# Nanobody variants against a DUF2726 domain-containing protein

Target, the DUF2726 domain-containing protein from Aggregatibacter actinomycetemcomitans: MNKSEFNIFKSLTDLLNDEKYKGKNFRLFSQVGLGGIINTKTPYKSASQNEKNAFLAINSLRADFIILDCLGYPVVLIEYNGYGHNIENPAYRDIRKQYACQQVNLPLVIFYFKDDKNAAIEENNRKLEEVSRILLSHTVRK

Starting nanobody, numbered sequentially along the chain: DVQLQASGGGSVQAGGSLRLSCVASQNNVTFYLMGWYRQVPGSQRERVALINFVETSYAGSVEGRFTISRDNAKNSIYLQMNNLKPEDSAVYYCRANRGRTYWGQGTQVTVSS

Folding the sequences together gives this model.
Amino acid sequence: MNKSEFNIFKSLTDLLNDEKYKGKNFRLFSQVGLGGIINTKTPYKSASQNEKNAFLAINSLRADFIILDCLGYPVVLIEYNGYGHNIENPAYRDIRKQYACQQVNLPLVIFYFKDDKNAAIEENNRKLEEVSRILLSHTVRK
Amino acid sequence: DVQLQASGGGSVQAGGSLRLSCVASQNNVTFYLMGWYRQVPGSQRERVALINFVETSYAGSVEGRFTISRDNAKNSIYLQMNNLKPEDSAVYYCRANRGRTYWGQGTQVTVSS
């Protein structure tokens, strides 16, 4: 885990310790293969072709971080992108992952690298606020 | 509803020091980003210092002279301002982020030559 990824990990850990998540038991994992964690909403054999294609695409992917709810369901996928903003706009890997996440209704939050330290701190803040909104809106399904 | 209360402004001679404080109204919330900004009449509000969970950043004009710190238990931040210059004269505003941006009412700093 590089320094930027460690800073994000520590920030997410501190975020999850906020009293507003008391009793929610969100759990943070790093460097996780997605195939064993994320499923389609429908059992694979009865899923639509779009859902099957999304599952196969996600099964080959890894995440820098994932937050799970108290029942072990994924709540949000978190990525660090170490490339500059020009690469962000046309990045092939980001587009594929975004599409797969959309197909299974999994929020994806990407932290982008910034050369300027002030811009990096602002980027971190914007993305932590996005993660916080996702966690607060999450409902545990039984 | 979060309110930020800034204090510690005042008048000081060049070369002097001041310590600004900003206290959030709620103790049991976490702010992901806090900071200090300043503004002189007729200009845009400019960043002075930011602090998050792991890092600090400073405007170049204050680096080495100003130090931001936070006390998460009190939901407070501080700005230690050393070796003050007349160009540091401004209204200083604290900022905190938690889902949205909150601003304090401001505290005047006046540095005479």

All structures and binding outcomes described here were computed, and none were measured.

## CDR3 near target D18 and K20

In the R98G variant, the predicted bond with the target was weaker than in the starting design, which served as the first template. R98, in CDR3, had formed a salt bridge with target D18 while lying close to the like-charged K20. Glycine has no side chain to reach D18, which may explain why the variant could not be placed reliably.

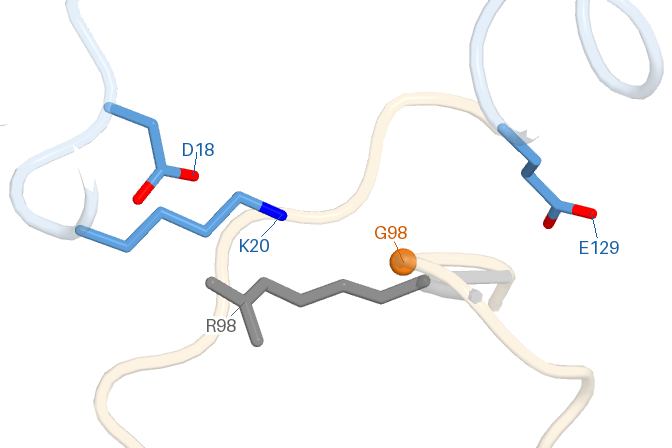
R98G overlaid on the template pose near target D18, K20 and E129, with the old side chain in gray, the new in orange and target residues in blue. In every panel, a dashed line is a polar contact in that particular model; the text goes by what most predictions agree on, which may be fewer bonds.

In the R98Y variant, predicted recognition of the target was improved over the template. The tyrosine hydrogen-bonded to target D18 and lay against both D18 and K20. A neutral, polar ring probably suited this mixed-charge site because it engaged the acid without repelling the lysine. This variant became the template.

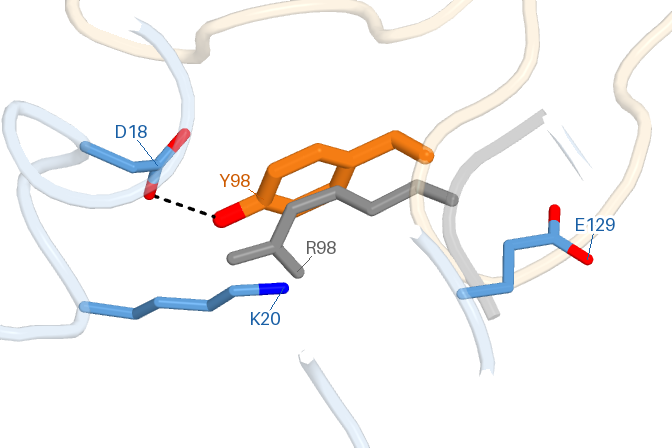
R98Y with target D18, K20 and E129.

## CDR1 and CDR2 along the target helices

In comparison to the template, the binder carrying T30R and S57G showed a predicted gain in affinity. In CDR1, T30 had contacted only target D18. The arginine kept the backbone hydrogen bond to D18, rested against N17 and D18, and reached D14 with a salt bridge and a hydrogen bond to its main chain.

In CDR2, glycine gave up the hydrogen bond from S57 to target N118 and most of the contact with K117. However, binder L50 now met N118, as did the backbone of binder Y58 through a hydrogen bond. Either replacement could have contributed, and both were carried forward.

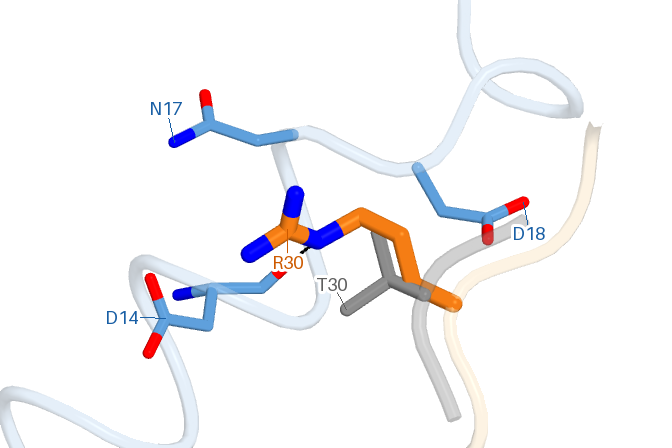
T30R with target D14, N17 and D18.

In the Y58R variant, the modelled bond with the target was weaker than in the template. The CDR2 arginine lost the backbone hydrogen bond to target N118 and only grazed K117, whose charge may have repelled it. Binder L50 gained a backbone hydrogen bond to N118, but binder R30 and Y32 lost hydrogen bonds to target D18 and K20, respectively.

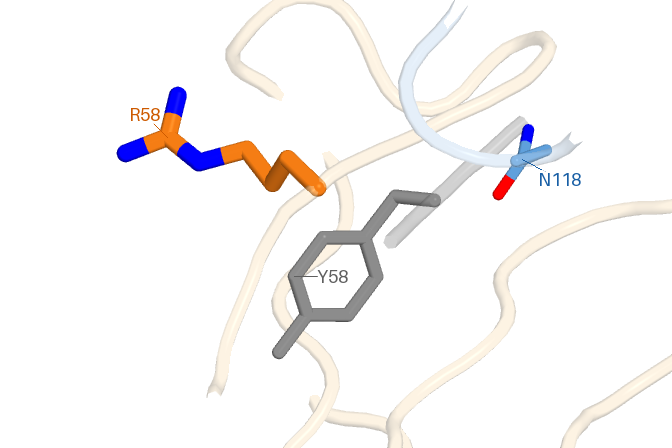
Y58R with target N118.

In the variant combining L50F and F53Y, predicted recognition was far poorer than in the template, and no dependable binding geometry emerged. In CDR2, L50 had fitted against target N118, I121 and E122, and F53 against S11, D14 and L128. Both replacements added bulk and may have crowded the interface, but their effects could not be separated.

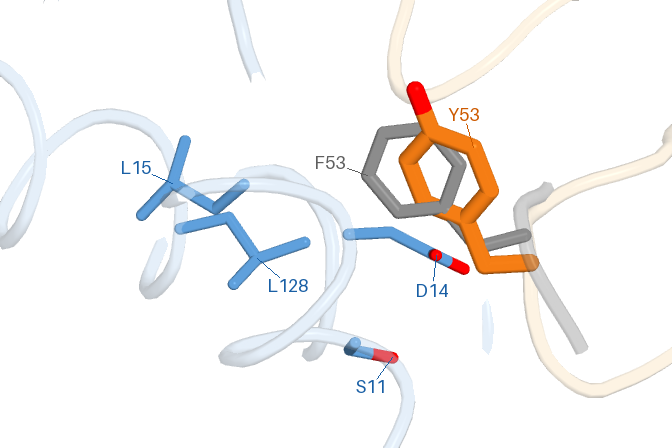
F53Y overlaid on the template pose near target S11, D14, L15 and L128.

## Positions 98 and 99 of CDR3 and position 55 of CDR2

Relative to the template, the binder carrying G99R showed a large predicted loss of affinity. Like the glycine, the arginine only brushed target E129 and formed no salt bridge. Binder Y32 traded its contacts with target L15 and K20 for S11, and binder R30 lost its backbone hydrogen bond to D18, although framework R47 gained a salt bridge with target D116. These shifts suggested that glycine permitted a loop shape that seated the neighboring CDR1.

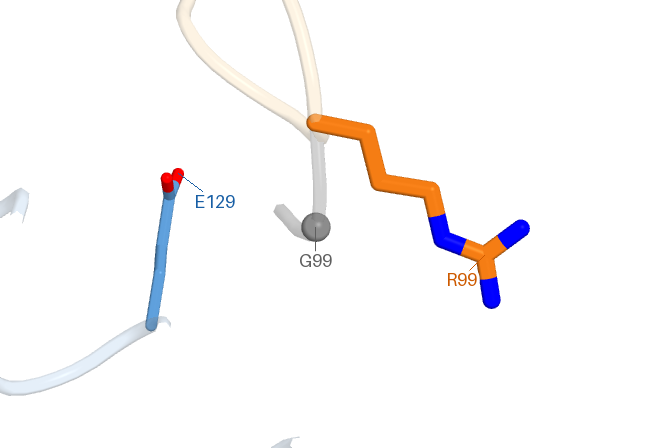
G99R with target E129.

In the E55M variant, the predicted bond was about as strong as in the template. Both side chains lay against target I121, so neither the negative charge nor added hydrophobicity appeared to matter much. The template kept E55.

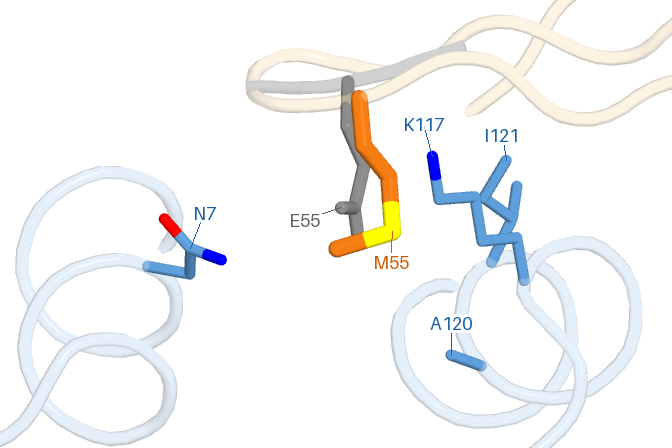
E55M with target N7, K117, A120 and I121.

With Y98R and G99K together, computed recognition was far poorer than in the template, and the binder's position became uncertain. The pair removed the tyrosine that had engaged target D18 and K20 and put a long, positive side chain in place of the glycine beside E129. Both may have contributed, since R98 had already fared worse than Y98, and arginine at position 99 had been costly alone.

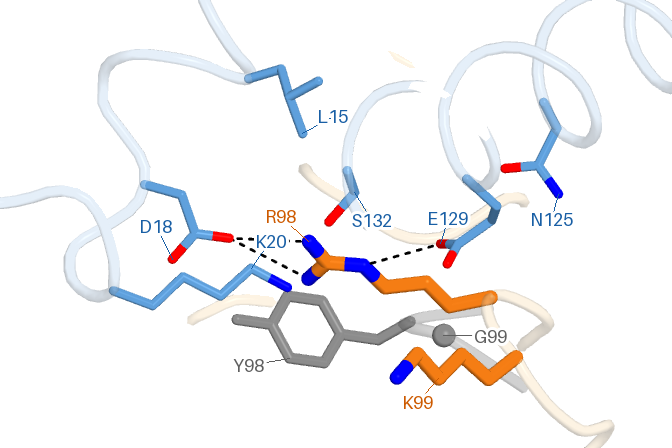
Y98R and G99K with target L15, D18, K20, N125, E129 and S132.

## Around target I121

Compared with the template, the binder carrying L33K showed a large predicted loss of affinity. L33, in CDR1, had nestled against target I121 and N125, whereas the lysine variant had no reliable placement. A charged group was probably ill suited to this partly nonpolar site, despite the nearby target E122.

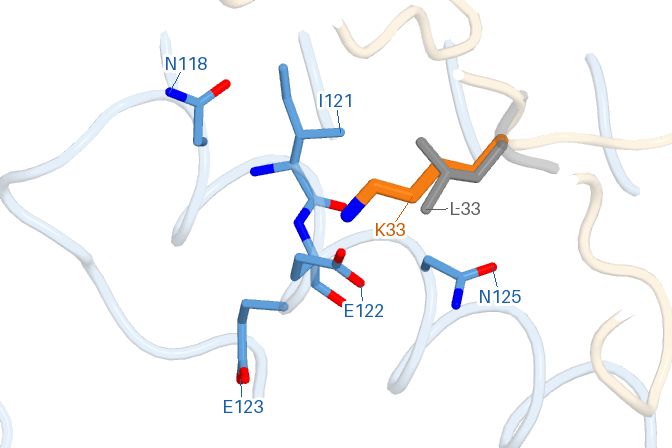
L33K overlaid on the template pose near target N118, I121, E122, E123 and N125.

In the L33I variant, the modelled bond was far weaker than in the template, again without a trustworthy pose. Isoleucine matches leucine in size and nonpolar character but branches closer to the backbone. The fit against target I121 and N125, or the conformation of CDR1, therefore seemed to depend on leucine's particular shape.

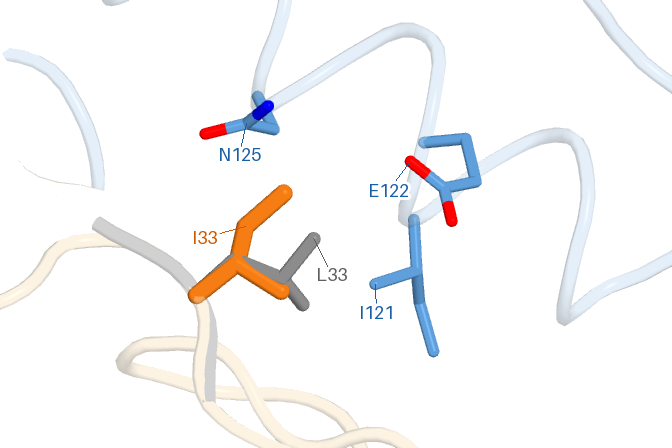
L33I overlaid on the template pose near target I121, E122 and N125.

In the E55R variant, predicted recognition was poorer than in the template. The arginine still lay against target I121, so the contacts did not explain the decline. Repulsion from the nearby target K117 would be consistent with the tolerance of both glutamate and methionine here.

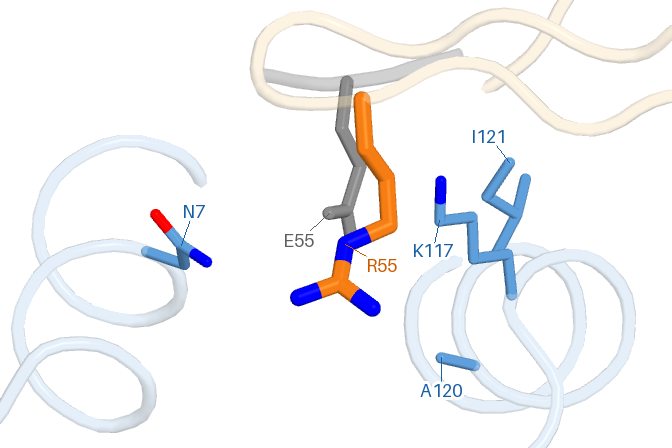
E55R with target N7, K117, A120 and I121.

## Around target D14 and L15

In comparison to the template, the binder carrying R30K and G99T showed a large computed loss of affinity. The lysine still touched target D18 but lost the arginine's salt bridge, hydrogen bonds and contact with N17. T99 made no lasting contact with the target. In CDR2, L50 left target N118, while the T56 backbone gained a hydrogen bond to target K117. Lysine's smaller charged group, the loss of glycine's flexibility, or both could have been responsible.

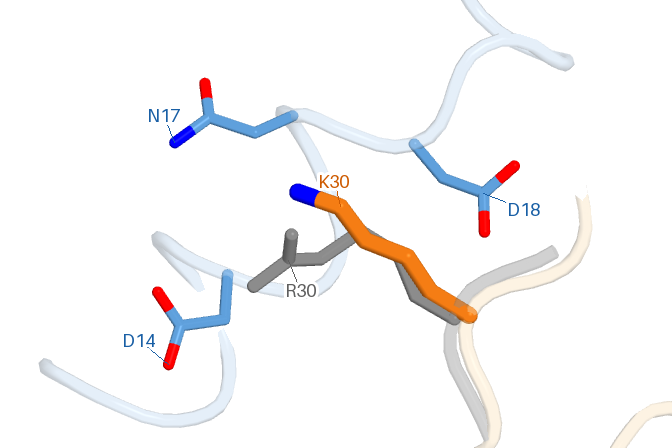
R30K with target D14, N17 and D18.

In the Y32F variant, the predicted bond was weaker than in the template. The CDR1 ring stayed against target L15 and E129 and also met L128 and S132. Without the hydroxyl, however, the hydrogen bonds to target K20 and S132 disappeared, and the added packing apparently did not compensate.

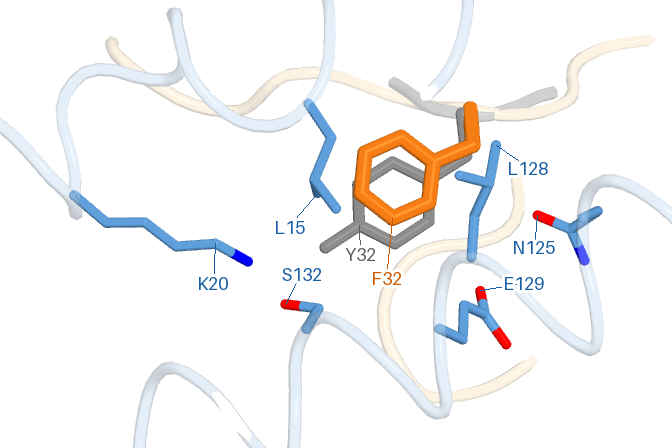
Y32F with target L15, K20, N125, L128, E129 and S132.

In the F53V variant, predicted recognition was improved over the template. Valine kept the contacts with target S11 and D14 but no longer reached L128, while binder Y32 gained a contact with target N125. The smaller side chain may have let the neighboring loops settle more closely against the helices. This variant became the template.

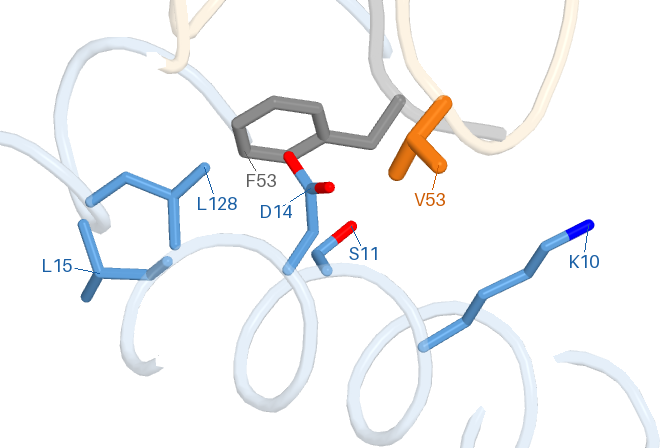
F53V with target K10, S11, D14, L15 and L128.

## Target E122 and the CDR1 contacts

Relative to the template, the binder carrying R95S showed a large predicted loss of affinity. R95, in CDR3, had formed a salt bridge with target E122, whereas the short serine made no persistent contact. Framework R47 took over the bridge, and binder E55 and T56 engaged target K117, but binder R30 and Y32 lost contacts with target N17, D18 and E129. R95 thus appeared to help orient the whole binder.

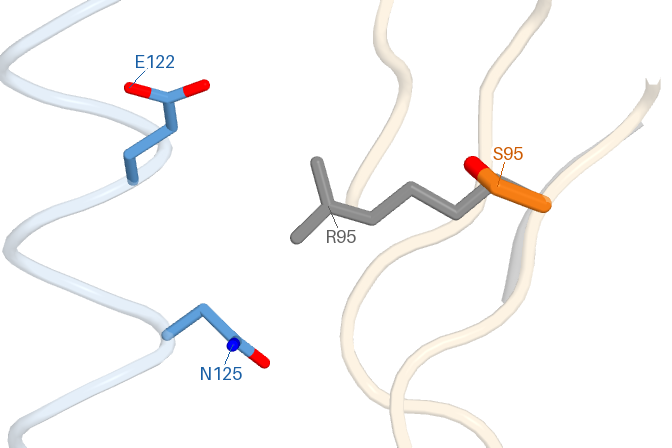
R95S with target E122 and N125.

In the variant combining R30K and L33W, the expected bond was far weaker than in the template, and the pose could not be established. The pair removed the arginine spanning target D14, N17 and D18 and introduced a bulky ring where leucine had fitted against I121 and N125. The earlier results at position 33 suggested a poor fit for tryptophan, but neither replacement was tested alone.

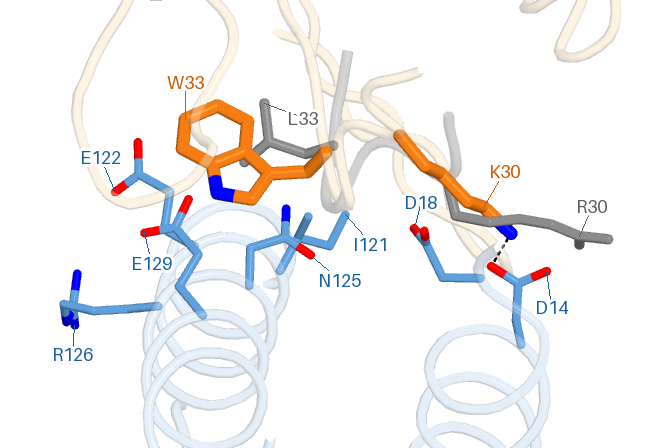
R30K and L33W with target D14, D18, I121, E122, N125, R126 and E129.

## The complete interface

The best design carried T30R, F53V, S57G and R98Y. It was predicted to bind far better than the starting nanobody, and its interface was modelled with confidence.

Final sequence: DVQLQASGGGSVQAGGSLRLSCVASQNNVRFYLMGWYRQVPGSQRERVALINVVETGYAGSVEGRFTISRDNAKNSIYLQMNNLKPEDSAVYYCRANYGRTYWGQGTQVTVSS

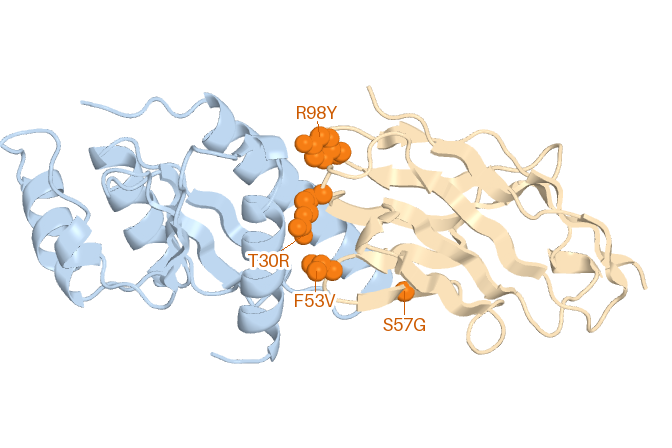
The final complex, with the target in pale blue, the binder in pale orange and side chains that differ from the start as orange spheres.

The predictions favored a binder that paired arginines with the target's acidic residues: R95 with E122, and R30, introduced together with G57, with D14. They favored tyrosines that could both pack and hydrogen-bond, with Y98 at target D18 and K20, and Y32 lying on L15 and L128 while bonding to K20 and S132. Nonpolar contacts were best made by modest side chains, namely L33 against target I121 and N125, and V53 against S11 and D14. Binder L50 and the Y58 backbone completed the interface around target N118, and position 55 accepted glutamate or methionine.

The predictions argued against replacing L33, even with isoleucine, shortening R95 or removing the Y32 hydroxyl. They also disfavored arginine at positions 55 and 58, near target K117, and arginine or glycine in place of Y98. Position 99 was best left as glycine, although it hardly contacted the target.